# Changing a minibinder against a Myxococcus lipoprotein

The target is a lipoprotein from Myxococcus, possibly a single domain of it.

Target sequence: MRIGGSCQGINQYGYCTGDTWVRCDSQEGVVALNCGPGQCRRIAADGSGACRCGSIDANGVCGSATGASVANPRVHFTCATSADVLIASNCATETNSSAGFCSTFVTAFGHQTSCFCNTCSVPNAAGQCRSLCSNPSDCRYFATGNFHTCGF

Starting minibinder: MSIVEILKEFLKRIKKEFNDEQVVNLLKKFIERAEKLDLNDKEDLEKFKEEAIQVFAFIGHMIEYKSGNEELYEYAKKAKKEIIDILDELIKKQ

This is the structural model for those sequences.
């Protein structure tokens, strides 16, 4: 559920109100996600909290700011596994690009879910968007599953 | 040092200084691939070189943006260069 408005009084971690995780999305403002019964966890004495990870691991999943599955996900949800709490990262912020999105990059060694500034591409140290493929024309994107590969 | 030895030393350094679960798992799988590399097969060497470029680009990105550890990032760049140089020499011999 998107609440909208400014993030006045909400730190970067968010808080629990019942089973609902209320957080500040760096692009969307105040958003809320229902964690499920008993799954919103207080993580600090200051009241900070987030959803428990559930089935989400350190590789993570893509979603919207409210956790819904959407065609063009902007948020990368990962698990802080030692603390068992979700971390949400907006990919426009993480890639410093309004086109930033969350996707899965499939390699011969499995899949890597992350923020991308373009298909098959991530920012380098200078902030330039560079392909992970040796030959950028080998990049293949599969919209149905929201994944891309270099074609090997 | 062999390609496998370079990668195993890199993994040790990663576990000590960054220990990101996604990166550790990717690097372990890449080491398994490296152990099966056919040093006398040009096609396998060229494919492995492409794989190495991908793996190091992704791991370098993770070190830079998730850890911020510049010394580890420079280590990763050196490890990549060393491996690519070995591969280029082996491919040249085919």
């Amino acid at each position: 559920m998107r609440i909208g408005g400014s993030c006045q009084g909400i730190n970067q971690y968010g808080y629990c109100t019942g089973d609902t995780w209320v957080r500040c999305d760096s692009q969307e403002g105040v958003v809320a996600l229902n964690c499920g019964p008993g799954q919103c966890r207080r993580i600090a004495a200051d009241g900070s909290g987030a959803c428990r990870c559930g089935s989400i691991d350190a590789n993570g999943v893509c979603g919207s700011a409210t956790g819904a599955s959407v065609a063009n996900p902007r948020v990368h949800f990962t698990c802080a596994t030692s603390a068992d709490v979700l971390i949400a990262s907006n990919c426009a912020t993480e890639t410093n690009s309004s086109a930033g999105f969350c996707s899965t990059f499939v390699t011969a060694f499995g899949h890597q879910t992350s923020c991308f500034c373009n298909t098959c591409s991530v920012p380098n140290a200078a902030g330039q968007c560079r392909s992970l493929c040796s030959n950028p024309s080998d990049c293949r994107y599969f919209a149905t599953g929201n994944f891309h590969t270099c074609g090997f | 040092m062999s390609i496998v030895e370079i990668l195993k030393e890199f993994l040790k350094r990663i576990k000590k200084e960054f220990n990101d679960e996604q990166v550790v798992n990717l690097l372990k799988k890449f080491i398994e691939r490296a152990e099966k590399l056919d040093l006398n097969d040009k096609e396998d060497l060229e494919k492995f070189k492409e794989e190495a470029i991908q793996v190091f680009a992704f791991i370098g990105h993770m070190i830079e943006y998730k850890s911020g550890n510049e010394e580890l990032y420079e280590y990763a760049k050196k490890a990549k260069k060393e491996i690519i140089d070995i591969l280029d020499e082996l491919i040249k011999k085919q």

Every structure and binding outcome here is computed rather than measured.

## Round 1: L26H/R33K/F58Y

Provided L26H/R33K/F58Y is present, the binder's hold on the target is predicted to loosen. In binder helix 2, a leucine becomes a more polar histidine and an arginine becomes lysine, while Phe58 in helix 3 gains a hydroxyl. Neither the start nor this variant can be placed reliably on the target, so contacts cannot explain the difference. The start remains the current lead.

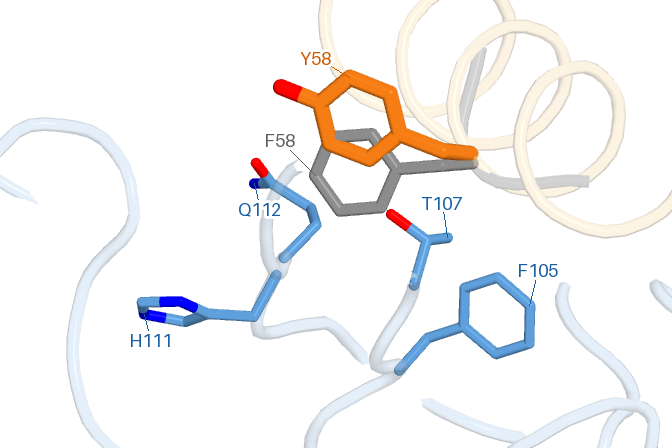
F58Y with target Phe105, Thr107, His111 and Gln112, showing the old side chain in gray, the new one in orange and target residues in blue. Dashes in these pictures mark polar contacts in a single prediction; the text goes by what most predictions agree on, which may be fewer bonds.

## Round 2: L26Q

Following L26Q, the target is expected to be bound less well than by the current lead. The placement is still uncertain, but this lone change suggests that position 26 in helix 2 prefers hydrophobic leucine to a polar amide. That would also fit the histidine in round 1. Leu26 stays.

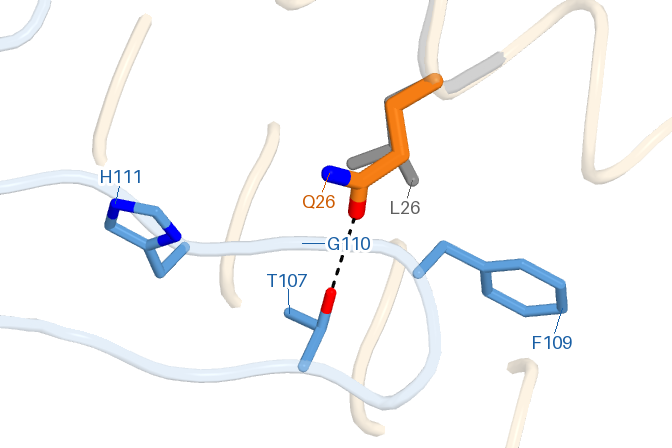
L26Q with target Thr107, Phe109, Gly110 and His111.

## Round 3: Q54Y

If the binder undergoes Q54Y, its complex with the target is predicted to form less readily. Tyrosine puts a bulky ring in helix 3 where glutamine offers a flexible hydrogen bond donor and acceptor. With no trustworthy binding geometry, the cause stays open, and the change is dropped.

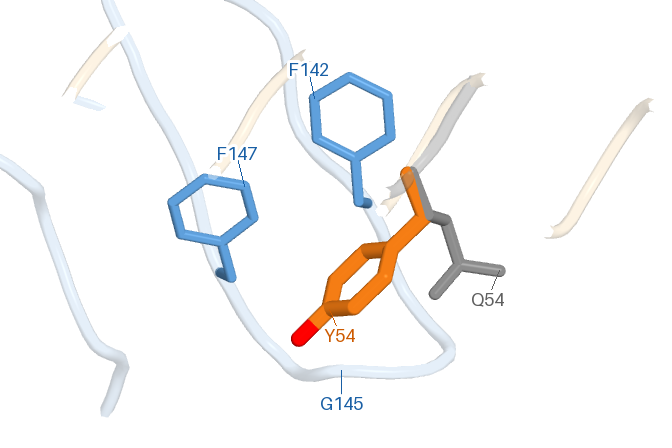
Q54Y with target Phe142, Gly145 and Phe147.

## Round 4: Q22E/R33H/H61V

Within the binder, Q22E/R33H/H61V decreases predicted affinity for the target. Helix 2 gains a negative charge and loses a positive one, and helix 3 trades an imidazole ring for a small branched side chain. The model again finds no dependable arrangement, and the effects cannot be separated. None is kept.

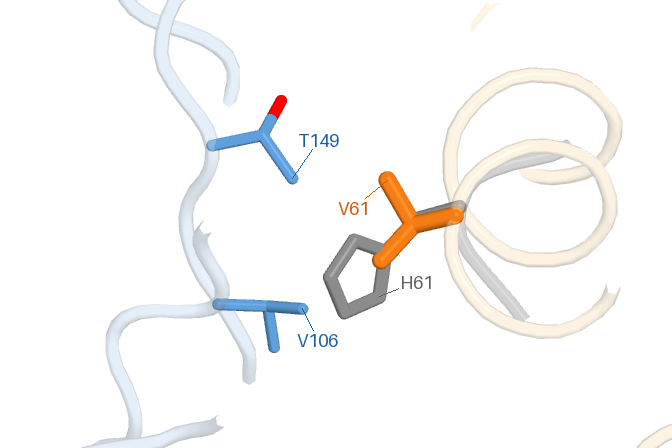
H61V with target Val106 and Thr149.

## Round 5: E50A/F58Q/H61R

With E50A/F58Q/H61R present, the modelled hold on the target weakens. Helix 3 loses an acid, and two of its rings give way to flexible polar side chains. Lost aromatic surface could matter, but the docking is too uncertain to tell. The current lead stands.

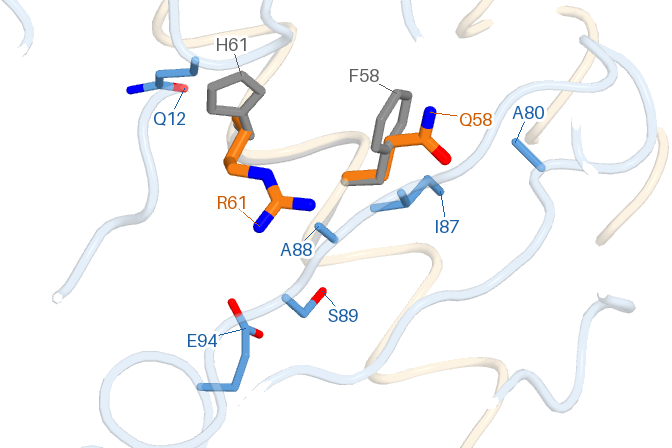
H61R and F58Q with target Gln12, Ala80, Ile87, Ala88, Ser89 and Glu94.

## Round 6: E51D/F58V/H61F

Following E51D/F58V/H61F, predicted binding is poorer than for the current lead. In helix 3, the acid at 51 shortens, position 58 shrinks, and position 61 keeps a ring but loses its hydrogen-bonding nitrogens. There is no credible interface from which to read a cause, and all three are discarded.

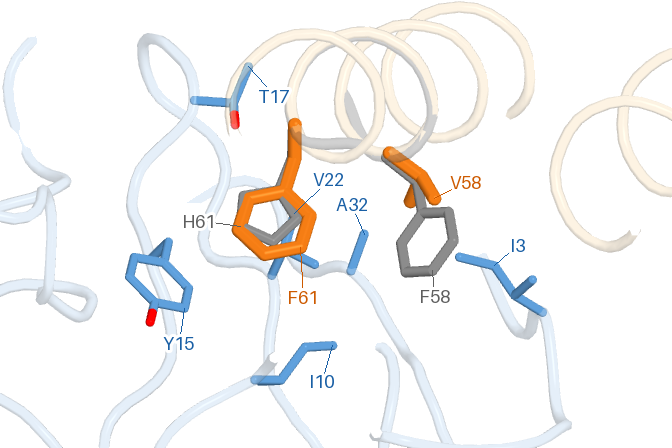
H61F and F58V with target Ile3, Ile10, Tyr15, Thr17, Val22 and Ala32.

## Round 7: E50T

If the binder undergoes E50T, the complex is expected to form far more readily. The binder now settles into a defined position, yet its Thr50, in helix 3, makes no lasting contact with the target. The contacts therefore do not explain the gain.

Replacing a long acid with a small neutral side chain may remove an unfavorable interaction or adjust the helix. Losing that acid is no guarantee, however, since alanine here did not rescue the combination in round 5. The E50T design becomes the current lead.

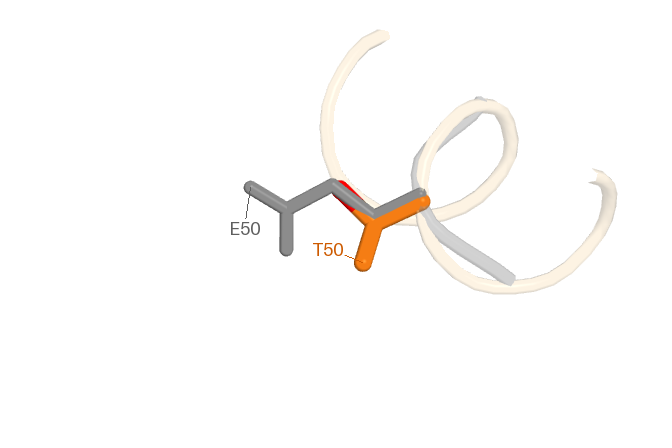
E50T, with no target residue close enough to be drawn.

## Round 8: Y65L

Within the binder, Y65L increases predicted affinity. Tyr65, in helix 3, lies against target Thr95, Cys115, Val122 and Pro123. Leucine keeps Cys115 and Pro123 and reaches Glu94 in place of the other two. Elsewhere, binder Phe58 comes against target Ser114, while binder His61 leaves target Phe105.

A compact aliphatic side chain may suit this largely nonpolar patch better than a phenol ring, letting the helix settle a little differently. Y65L joins the current lead.

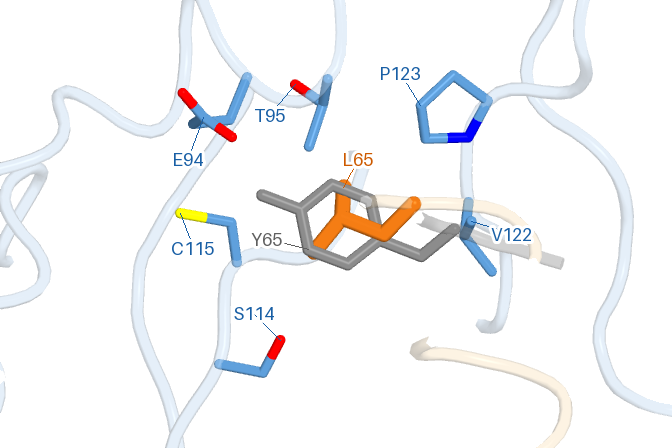
Y65L with target Glu94, Thr95, Ser114, Cys115, Val122 and Pro123.

## Round 9: K15E/M62E/E74K

Provided K15E/M62E/E74K is present, the binder's hold is predicted to loosen sharply. Its defined placement is lost. Beforehand, binder Met62 in helix 3 only grazes target Ser114, and neither Lys15 in helix 1 nor Glu74 in helix 4 engages the target.

So little direct contact cannot account for the loss. The two charge reversals might disturb the binder's own helices or its long-range electrostatics, but no change is isolated here. The set is rejected.

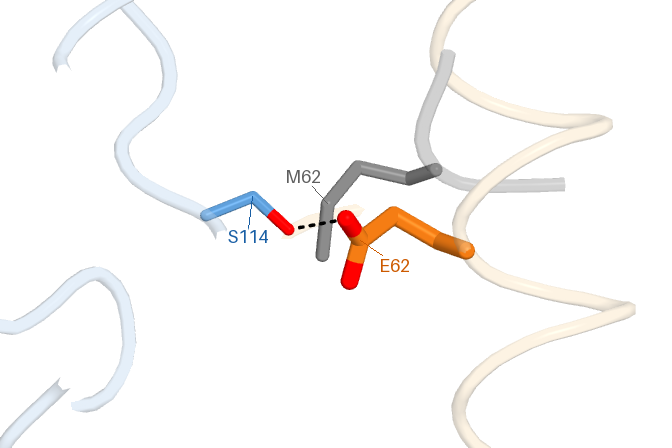
M62E with target Ser114.

## Round 10: M62E/E64S/I83V

Following M62E/E64S/I83V, the target is expected to be bound better than by the current lead. In helix 3, Glu62 hydrogen-bonds to target Ser114, which methionine only brushed, while binder His61 gives up its own bond to that serine. Binder Glu64 had only marginal contact with target Val122, Pro123, Asn124 and Arg130. The shorter Ser64 rests against Val122 and hydrogen-bonds to Arg130 and the Pro123 backbone. Position 83, in helix 4, stays off the interface.

The new hydrogen bonds plausibly help, though the credit belongs to the whole set. Since Glu62 is accommodated here, round 9's loss probably involves the charge reversals, alone or combined with it. All three changes are carried forward.

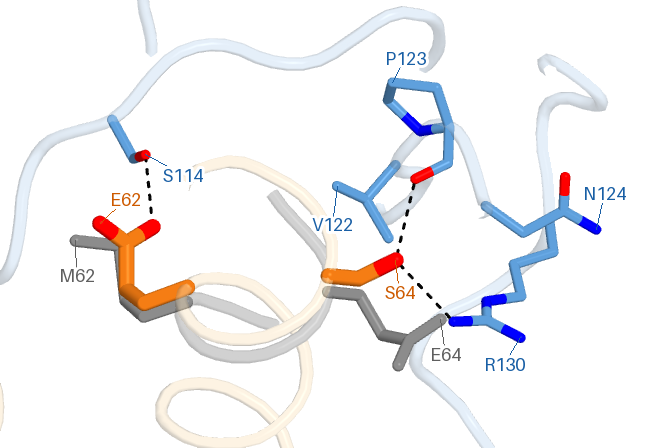
E64S and M62E with target Ser114, Val122, Pro123, Asn124 and Arg130.

## Round 11: N69K

If the binder undergoes N69K, the complex is predicted to form about as readily. Neither asparagine nor lysine in this binder loop has a consistent partner on the target, so the added charge appears to have little to act on. The current lead keeps Asn69.

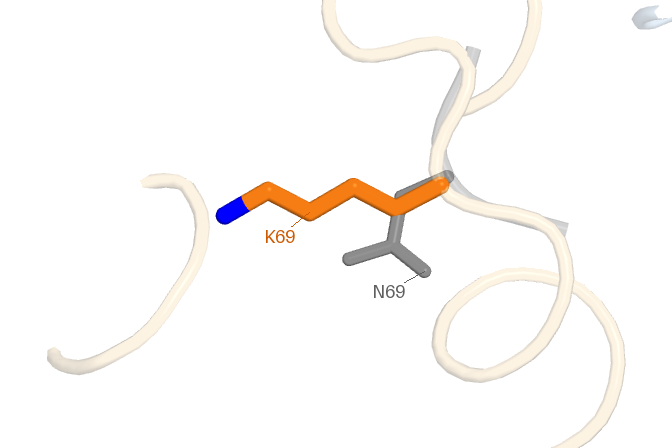
N69K, with no target residue close enough to be drawn.

## Round 12: N25V/K29R/Q54R

Within the binder, N25V/K29R/Q54R greatly decreases computed affinity. The variant can no longer be positioned with confidence. In the current lead, helix 2 residue Asn25 is free of the target and Lys29 leans on target Phe109. Gln54, in helix 3, lies against target Thr107 and hydrogen-bonds to the Ala108 backbone.

Bulky guanidinium groups may fit poorly around this target loop. A need for glutamine's size and amide at 54 would also fit round 3, though any of these changes could contribute. None is retained.

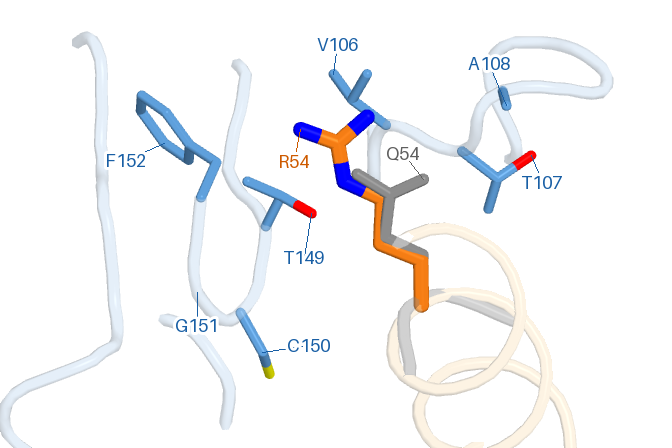
Q54R with target Val106, Thr107, Ala108, Thr149, Cys150, Gly151 and Phe152.

## Round 13: E9L

With E9L present, the modelled hold on the target stays about the same. Position 9, in helix 1, remains outside the interface with either side chain, so the added hydrophobic surface has no target surface to cover. Glu9 stays.

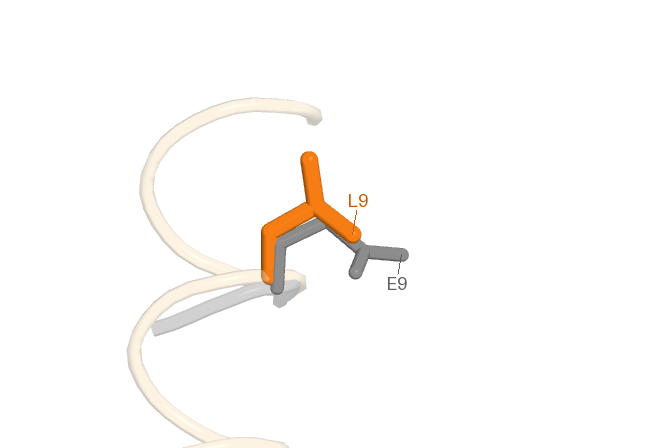
E9L, with no target residue close enough to be drawn.

## Round 14: Q22I

Following Q22I, predicted binding is far worse than for the current lead. Gln22, in helix 2, sits against target Asn59 and hydrogen-bonds to Gln112 and the Thr113 backbone. Isoleucine's side chain cannot form those bonds and touches only target Ala58. Its neighbors suffer too: binder Glu21 loses target Ala58 and its hydrogen bond to Thr81, and binder Leu26 loses target Gln112.

The amide appears to anchor this stretch of helix. Glutamate, whose carboxylate cannot donate hydrogen bonds, was likewise part of a weaker design in round 4. Gln22 is kept.

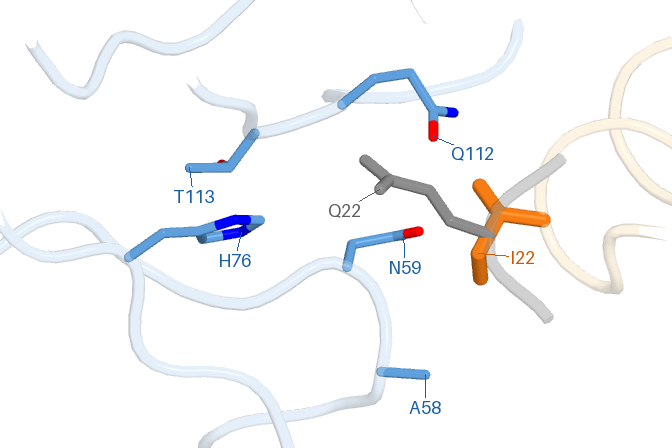
Q22I with target Ala58, Asn59, His76, Gln112 and Thr113.

## Round 15: D38N

If the binder undergoes D38N, the complex is expected to form about as readily. This loop residue keeps clear of the target as either acid or amide. Binder His61 regains its hydrogen bond to target Ser114, but an extra bond need not bring an overall gain. The change is not adopted.

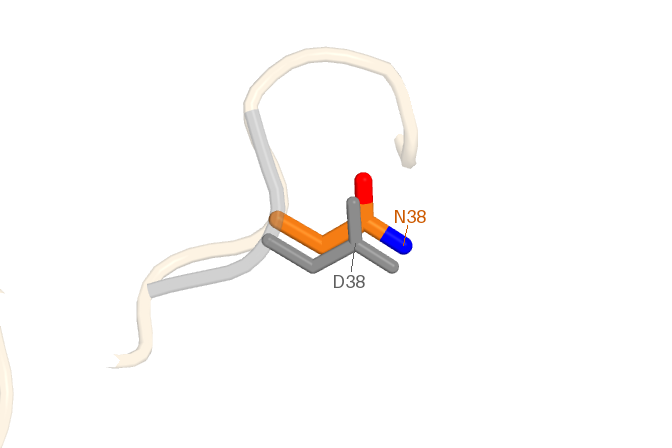
D38N, with no target residue close enough to be drawn.

## The resulting design

The best design is that of round 10, carrying E50T/M62E/E64S/Y65L/I83V. It has a confidently modelled interface and is predicted to bind far better than the start.

Final sequence: MSIVEILKEFLKRIKKEFNDEQVVNLLKKFIERAEKLDLNDKEDLEKFKTEAIQVFAFIGHEISLKSGNEELYEYAKKAKKEVIDILDELIKKQ

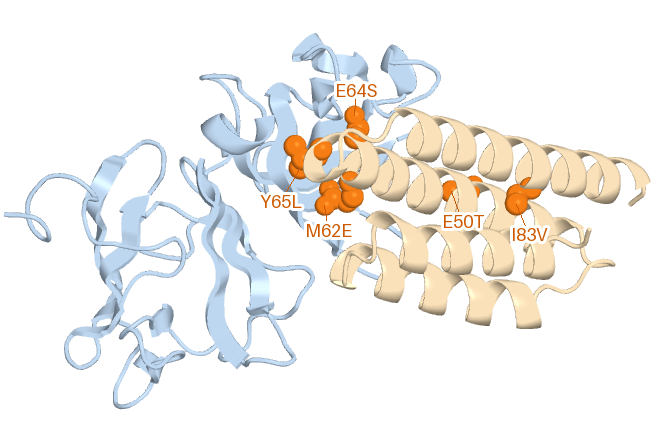
The whole final complex, with the target pale blue, the binder pale orange and the side chains that differ from the start as orange spheres.

## What the predictions favor

The predictions favor nonpolar cover for target Phe109, supplied by binder Leu26, Phe30 and Val55 and the long side chains of Lys29, Arg33 and Glu51. Binder Ala57, Phe58 and His61 continue that surface across target Phe105, Phe116 and Leu132. At binder position 65, beside target Cys115 and Pro123, leucine is preferred to tyrosine.

Polar groups appear to fix the helices in place. The best-supported case is binder Gln22, bonding to target Gln112 and Thr113. Binder Glu21 bonds to target Thr81, Gln54 to the Ala108 backbone, and His61 to the Cys115 backbone. An acid at 62 and a small hydroxyl at 64, favored as part of a set, engage target Ser114, Pro123 and Arg130. From helix 4, Glu70 forms a salt bridge with target Arg130 and Lys80 bonds to Ser134, though neither was varied. Threonine at 50 is strongly favored over glutamate despite lacking a direct partner.

The predictions argue against isoleucine at 22, polar replacements at 26 and bulky ones at 54. Replacing Phe58 or His61, or reversing the charges at 15 and 74, calls for caution, although these were tried only in combinations. The changes at 9, 38 and 69, away from the target, make little predicted difference.